Engineer: The surface this nanobody covers on its target, an archaeal exosome protein, spans helices, strands and loops, with acidic side chains beside hydrophobic ones.

The target sequence is: MNDKIEITVDAIVHATEDISKIFQAFEILELQEDDFTINETTGHFDNPIVMLNAKIVKKQALNFLKRLIELLPQEQIDELIDEIEERTVDSRFHMRLDKQELVKGNVTISEKDTIKLKIHTPIYNKKDTVKTFTEIFQIAN

The starting nanobody is: QLQLVESGGGLVQAGGSMRLSCAASRNGNLERMGWHRQAPGKQRELVAKIILSYITYADSVKGRFTISRDNTKNTVYLQMNSLKVEDTAVYYCAAYSFQIKEDYWGQGTQVTVSS

Predicted starting complex, target first:
């Protein structure tokens, strides 16, 4: 396991959502409210939105990955491994979690109303990309 | 340096009401403001907080306490109604800036509820 793993977490809180419930949801992945920065802005049609951003490194990044892999359905982990080349740009693996399912306590991938994750690790030879991220997604095994 | 200045507190009979105020000494980017309390021999606990416009209460005070923030967002208030002896504690104002990741705490004010 490379100790230079860096993970960015991005989420949008819509005007109809409760930011405290969103922060509470992230606790199952061992992220705390204070790990985030927040930015208020307006979305399309001037609706207020809040942007949540966290950048986690070192032991916290490893703990996050361990919990993520532990809680994701195995068939979704298998899909992520099969899709490493499509999901990786510039040594960053991209995936999205279902935000509303996380609020319910469930970790699952989704393409709508999502939490965006980018997992970065140094890859010195492009040919090692699949091997490197496969090892990351097998950390709990 | 930014300081939190608390006012209010004191002695009140059970069933009574009290209002605490806390003002930041300057306009900071304090996205979270709120109140904590610590009873003798117990750990400090959250009472109420406001993150931007979003309010959270501890279960023990829901329906009795109301947190609010003025238009400048420099001052936070805690209206405490239907006070109980178990509300006796030192109450601390707290604020947090998500931008610079800094906590600020007031000096604390004693609230004593007599039966």
């Amino acid at each position: 396991m490379n100790d230079k793993i860096e993970i960015t977490v991005d989420a949008i809180v819509h005007a109809t959502e409760d930011i405290s419930k969103i922060f509470q949801a992230f606790e199952i992945l061992e992220l705390q409210e204070d790990d985030f920065t927040i930015n208020e802005t307006t979305g399309h049609f001037d609706n207020p939105i809040v942007m949540l951003n966290a950048k986690i490194v070192k032991k916290q990044a490893l703990n996050f990955l361990k919990r993520l892999i532990e809680l994701l359905p195995q068939e979704q982990i298998d899909e992520l491994i099969d899709e490493i080349e499509e999901r990786t740009v510039d040594s960053r693996f991209h995936m999205r979690l279902d935000k509303q399912e996380l609020v319910k306590g469930n970790v699952t991938i989704s393409e709508k109303d999502t939490i965006k994750l980018k997992i970065h690790t140094p890859i010195y030879n492009k040919k090692d990309t699949v091997k490197t991220f496969t090892e990351i997604f097998q950390i709990a095994n | 340096q930014l300081q939190l200045v608390e006012s209010g507190g004191g002695l009140v009979q059970a069933g009574g009401s009290m209002r605490l105020s806390c003002a930041a000494s300057r306009n900071g980017n304090l996205e979270r403001m709120g109140w904590h309390r610590q009873a003798p021999g117990k750990q400090r606990e959250l009472v109420a907080k406001i993150i931007l416009s979003y309010i959270t209460y501890a279960d023990s005070v829901k329906g009795r306490f109301t947190i609010s923030r003025d238009n400048t967002k420099n001052t936070v208030y805690l209206q405490m109604n239907s006070l109980k002896v178990e509300d006796t504690a030192v109450y601390y104002c707290a604020a947090y800036s998500f931008q610079i990741k800094e906590d600020y705490w007031g000096q604390g004010t004693q609230v004593t509820v007599s039966s």

How do they meet?

Analyst: Every structure and outcome here is a computed prediction, with nothing measured in a lab. Numbering runs sequentially along each chain, not by an antibody scheme.

In the binder's CDR1, E31 rests on target I38, and R32 forms salt bridges with target E33 and D34. In CDR2, K49 pairs with target E33, I51 lies against target I19 and F23, and L52 against target I38, E40 and V50. Binder Y54 covers target D18 and I19, and binder T56 hydrogen-bonds to target S20. In CDR3, F98 touches target F23, E33 and I38, while binder Y96, Q99 and K101 hydrogen-bond to the target backbone.

Engineer: The first round is Y54W, in CDR2. What happens?

Analyst: It is expected to hurt badly, so the start remains the incumbent, our best design so far. Tyrosine lies on target D18 and I19, but with tryptophan the binder has no reliable placement, leaving no new contacts to explain why.

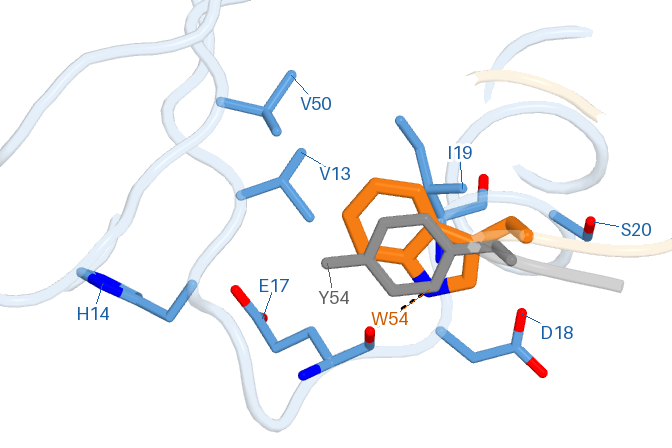
Y54W near target V13, E17, D18, I19 and V50, with the old side chain gray, the new one orange and target residues blue. Each close-up shows one of several predicted models, with close polar atoms joined by dashes; only those that persist from model to model count as bonds in the text.

Engineer: What about E31D in CDR1 with L52Y in CDR2?

Analyst: That variant is predicted to bind far more weakly and is dropped. Binder E31 and L52 both touch target I38, and the mutant cannot be docked with confidence. The shorter acid, the bulkier ring or both could be responsible.

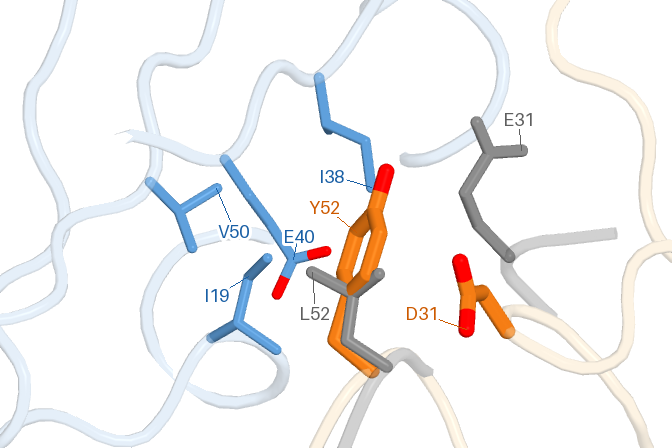
E31D and L52Y laid onto the earlier design's pose, beside target I19, I38, E40 and V50.

Engineer: And Y96W, in CDR3?

Analyst: Much weaker binding is predicted, so the incumbent stays. Tyrosine leans on target D34 and hydrogen-bonds to its backbone, whereas tryptophan gives no trustworthy complex. A broad double ring may fit poorly against that small acid.

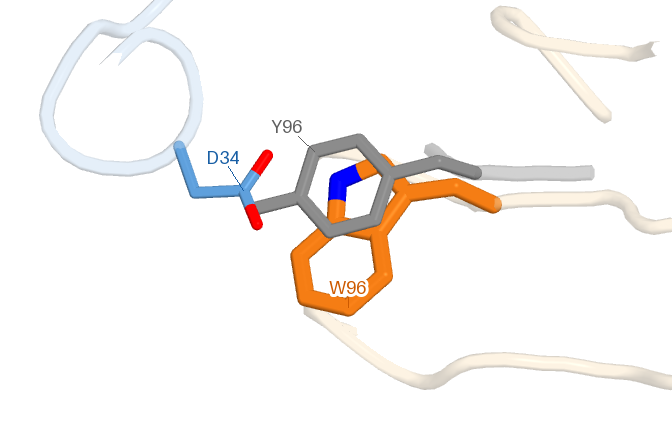
Y96W beside target D34.

Engineer: How does Y96R fare?

Analyst: It is expected to help, and becomes the incumbent. Arginine keeps the packing and backbone hydrogen bond at target D34 and adds a salt bridge to it. That charge pairing probably outweighs two losses at target I38: the packing from binder E31 and the backbone hydrogen bond from binder Q99.

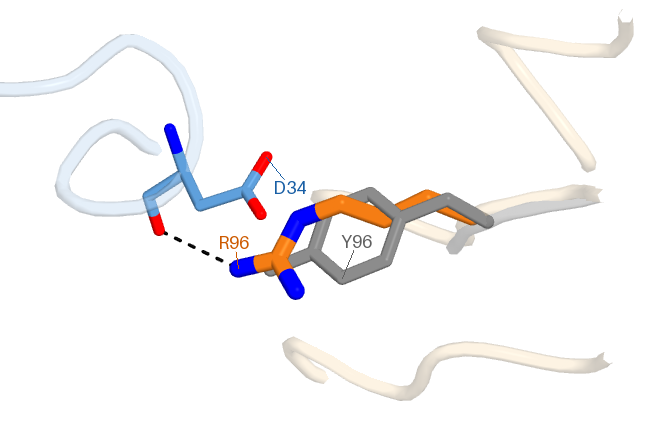
Y96R beside target D34.

Engineer: With R96 in place, what does R32L do in CDR1?

Analyst: The prediction is far weaker binding, and R32 stays. Arginine bridges to target E33 and D34, while the leucine variant finds no dependable position. Leucine cannot pair with acids, so it likely leaves their charges less well compensated.

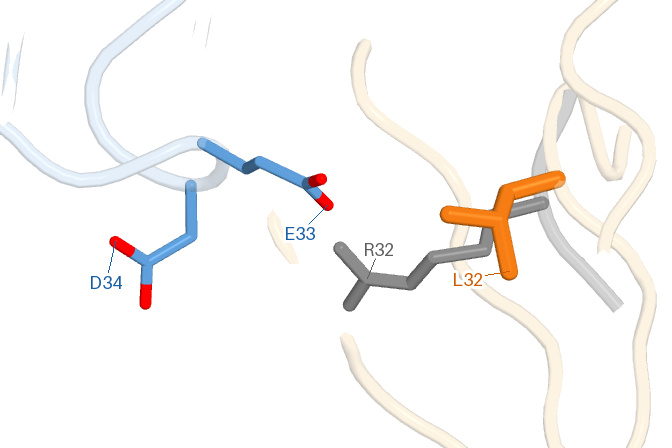
R32L next to target E33 and D34.

Engineer: Suppose E31L and R32G come together.

Analyst: They are expected to hurt severely, and neither is kept. Binder E31 only grazes target I38 by now, whereas R32 holds its salt bridges to the target. The mutant's placement is uncertain. Losing arginine is the likelier cause, given the previous round, but E31L is not tested alone.

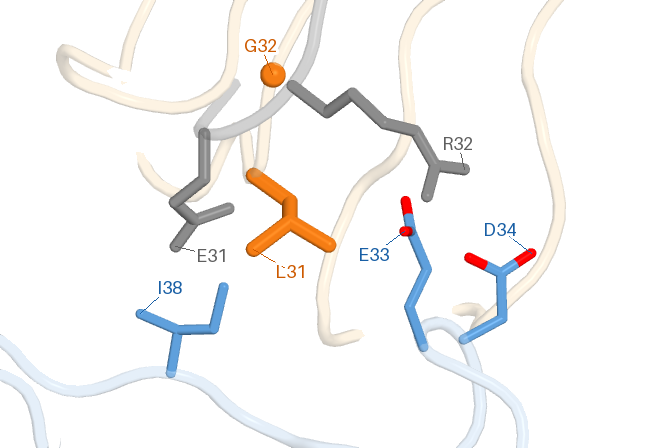
E31L and R32G laid onto the earlier design's pose, with target E33, D34 and I38.

Engineer: What comes of I51R in CDR2 plus K101M in CDR3?

Analyst: The pair is predicted to bind much more weakly, so the incumbent holds. Binder I51 sits on target I19 and F23, and binder K101 hydrogen-bonds to the backbone of target D35. No convincing arrangement emerges after the mutations. Arginine would bring charge to a hydrophobic patch, and methionine lacks lysine's donor group, so either might matter.

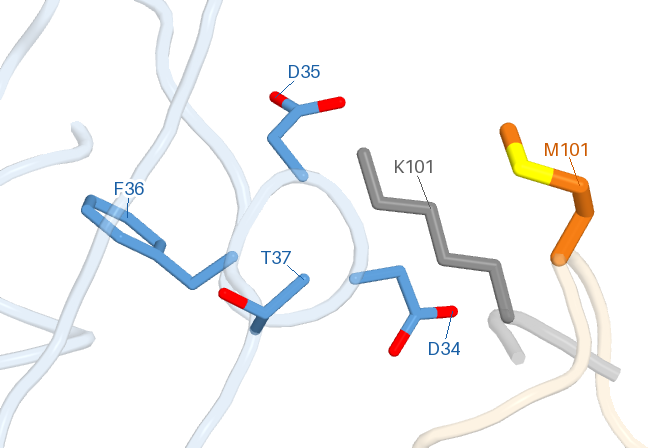
K101M laid onto the earlier design's pose, near target D34, D35, F36 and T37.

Engineer: How about Y54W with D103S, in CDR3?

Analyst: This variant is predicted to bind more tightly, and both mutations carry forward. In the incumbent, Y54 covers target D18 and I19 and hydrogen-bonds to the backbone of target A15 and E17. Tryptophan keeps the E17 bond and lies against hydrophobic target V13, I19 and V50. Serine only brushes target D34, but removes a negative charge from beside it.

Better packing and less repulsion are both plausible, and neither mutation can take the credit alone. Y54W fares badly in the starting design, so its effect seems to depend on the rest of the binder.

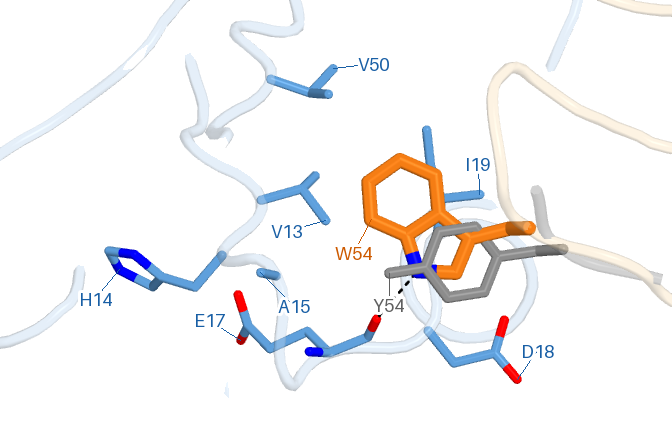
Y54W among target V13, A15, E17, D18, I19 and V50.

Engineer: What does F98Y, in CDR3, do to that design?

Analyst: It is expected to hurt and is not kept. Phenylalanine contacts target E33 and I38. Tyrosine retains both, reaches target T37 and hydrogen-bonds to target E33, but binder K101 loses its bond to the backbone of target D35. Accommodating the hydroxyl may shift the loop.

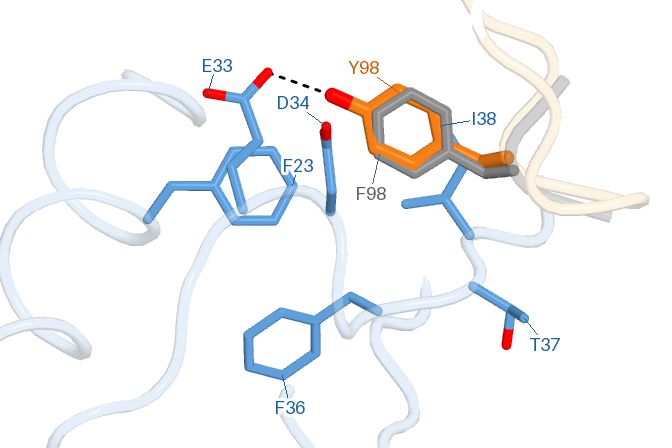
F98Y with target F23, E33, T37 and I38.

Engineer: And F98W?

Analyst: Predicted binding is far weaker, so F98 remains. In place of phenylalanine's fit against target E33 and I38, there is no reliable bound arrangement. The larger ring may need more room than the site offers.

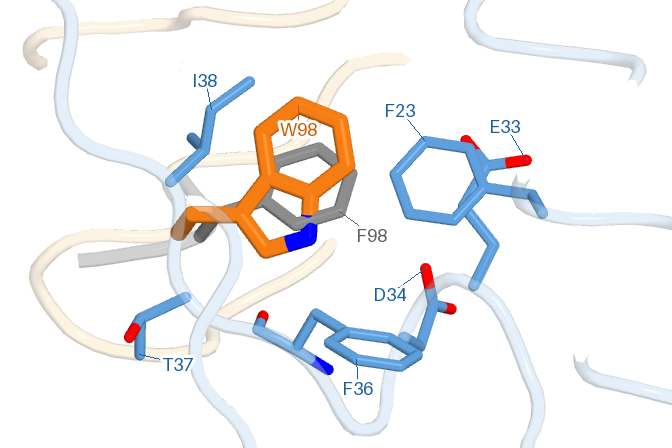
F98W near target F23, E33, T37 and I38.

Engineer: What if R32Y accompanies F98Y?

Analyst: Together they are expected to hurt greatly, and both are discarded. The binder can no longer be placed with confidence. Tyrosine cannot reproduce R32's salt bridges to target E33 and D34, which probably explains why the pair does worse than F98Y alone.

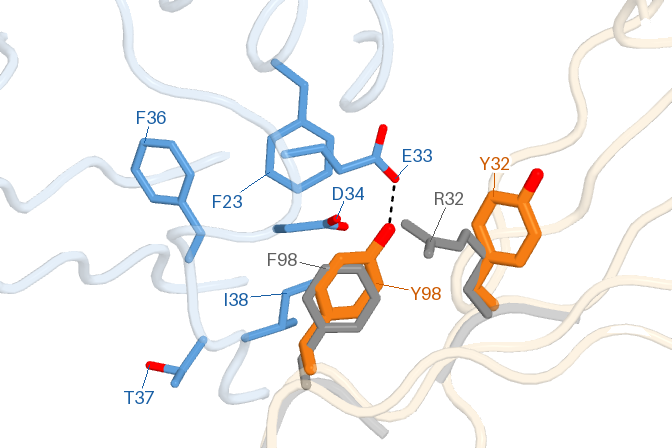
R32Y and F98Y beside target F23, E33, D34 and I38.

Engineer: How does F98E compare with the incumbent?

Analyst: It is predicted to bind much more weakly and is set aside, with no credible docking. Glutamate would remove the ring from target I38 and put a negative charge near target E33, both plausible penalties.

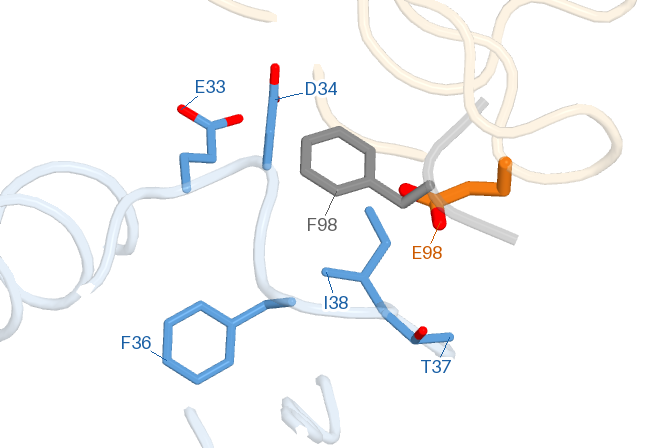
F98E alongside target E33, D34, F36, T37 and I38.

Engineer: What is the effect of I55P, in CDR2?

Analyst: Tighter binding is predicted, making this the incumbent. Neither isoleucine nor proline touches the target consistently, so direct contacts do not explain it. Elsewhere, binder E31 regains target I38, binder W54 trades target V13 and V50 for T16, and binder F98 leaves target E33. Proline restricts the backbone and might favor a useful loop shape.

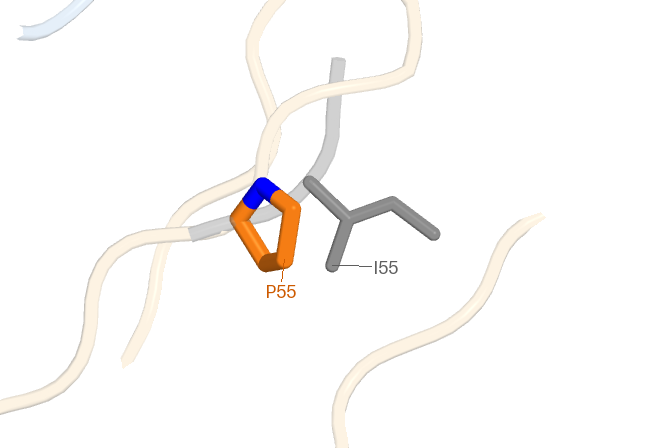
I55P, with no target residue close enough to be drawn.

Engineer: With P55 present, how does F98W do?

Analyst: Again it is expected to hurt badly, and the incumbent stands. Phenylalanine now rests on target T37 and I38, and tryptophan still yields no dependable complex, consistent with limited space.

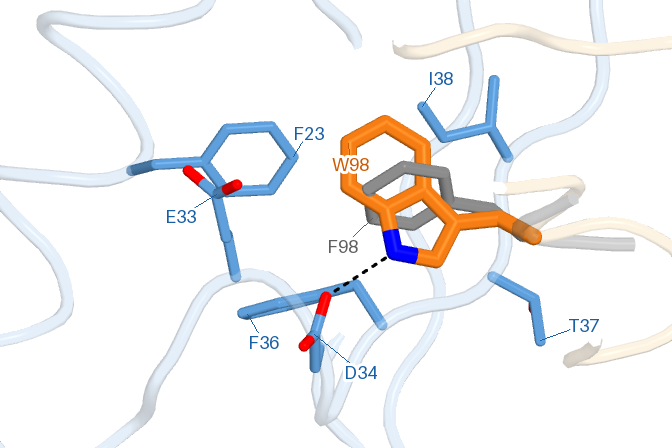
F98W by target F23, E33, T37 and I38.

Engineer: And I51L combined with F98Y?

Analyst: The combination is predicted to bind far more weakly and is rejected. The incumbent has I51 against target I19 and F23, and its F98 against target T37 and I38, but the mutant's position is unresolved. Leucine's different branching might add to tyrosine's earlier cost, though this round does not separate them.

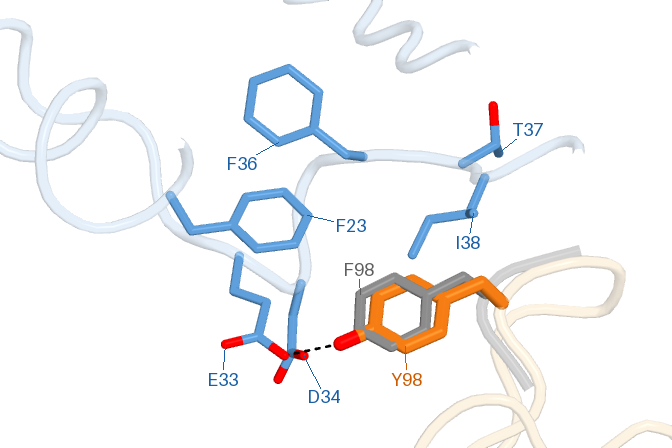
F98Y near target F23, E33, T37 and I38.

Engineer: What happens with W54R?

Analyst: It is expected to hurt a great deal, so W54 stays. Tryptophan spreads over target T16, E17, D18 and I19 and hydrogen-bonds to the E17 backbone. Arginine bonds to the backbone of target H14 and E17, but keeps only the I19 packing. Binder T56 and F98 gain contact with target S20 and E33 respectively, while binder K101 loses its bond to target D35. The gains apparently cannot replace a broad ring.

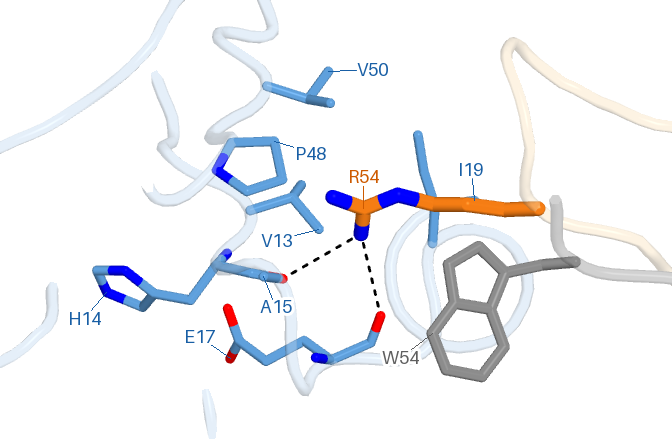
W54R among target V13, H14, E17, I19 and V50.

Engineer: What about L52Y on its own?

Analyst: Weaker binding is predicted, and leucine is retained. It touches target E40 and V50. Tyrosine keeps those, adds target I38 and N39, and hydrogen-bonds to the target backbone at I38 and E40, while binder F98 regains target E33. These richer contacts do not explain the decline.

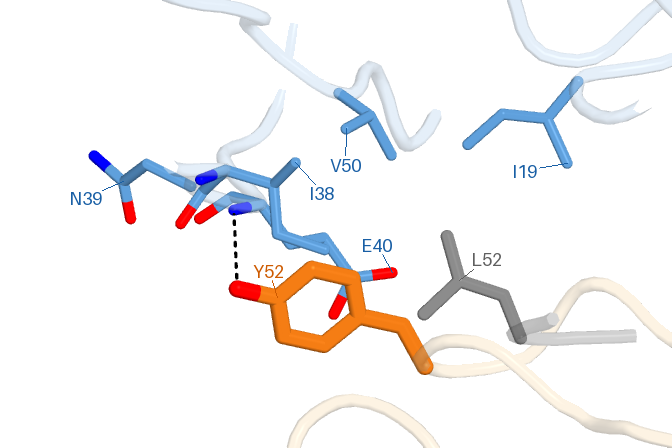
L52Y with target I19, I38, N39, E40 and V50.

Engineer: And W54M?

Analyst: That mutation is expected to hurt severely and is not adopted. Methionine reaches only target I19, giving up the packing on target T16, E17 and D18 and the backbone hydrogen bond, although binder F98 regains target E33. As with arginine, a flexible chain seems a poor substitute for a flat ring.

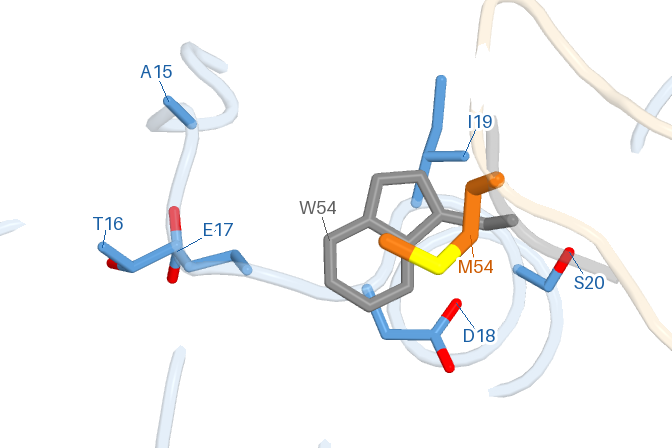
W54M beside target T16, E17, D18 and I19.

Engineer: Which design comes out best overall?

Analyst: The one carrying Y54W, I55P, Y96R and D103S. It is predicted to bind far more tightly than the start, with moderate confidence in its modelled interface.

Its sequence is: QLQLVESGGGLVQAGGSMRLSCAASRNGNLERMGWHRQAPGKQRELVAKIILSWPTYADSVKGRFTISRDNTKNTVYLQMNSLKVEDTAVYYCAARSFQIKESYWGQGTQVTVSS

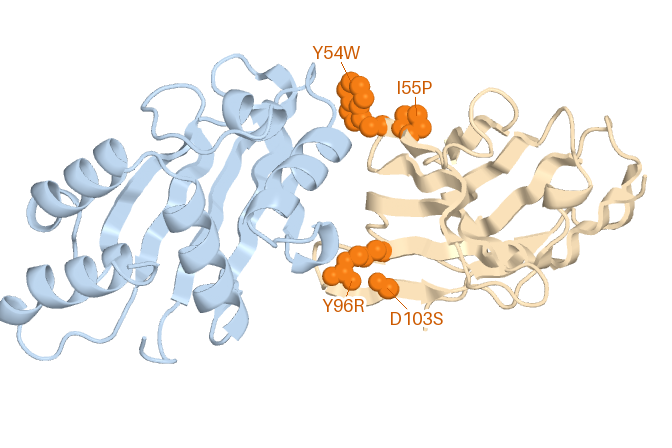
The whole final complex, with the target pale blue, the binder pale orange and side chains that differ from the start as orange spheres.

Engineer: So what does this target want from a binder?

Analyst: The predictions favor positive charge facing target E33 and D34, supplied by binder R32, K49 and R96. Around that, they favor closely fitting hydrophobic side chains: binder I51 on target I19 and F23, binder L52 on target E40 and V50, and binder F98 on target T37 and I38.

Binder position 54 suits an aromatic ring over target T16 to I19, with tryptophan favored only in designs that also have R96 and neutral S103. Proline at binder position 55 appears to help indirectly. Binder T56 and K101 supply hydrogen bonds, though neither is tested alone.

The predictions argue against removing the binder's R32, putting tryptophan at 96 or tyrosine at 52, swapping the ring at 54 for a flexible chain, or making 98 larger or more polar. At binder positions 52, 54 and 98, shape appears to matter more than extra hydrogen bonds.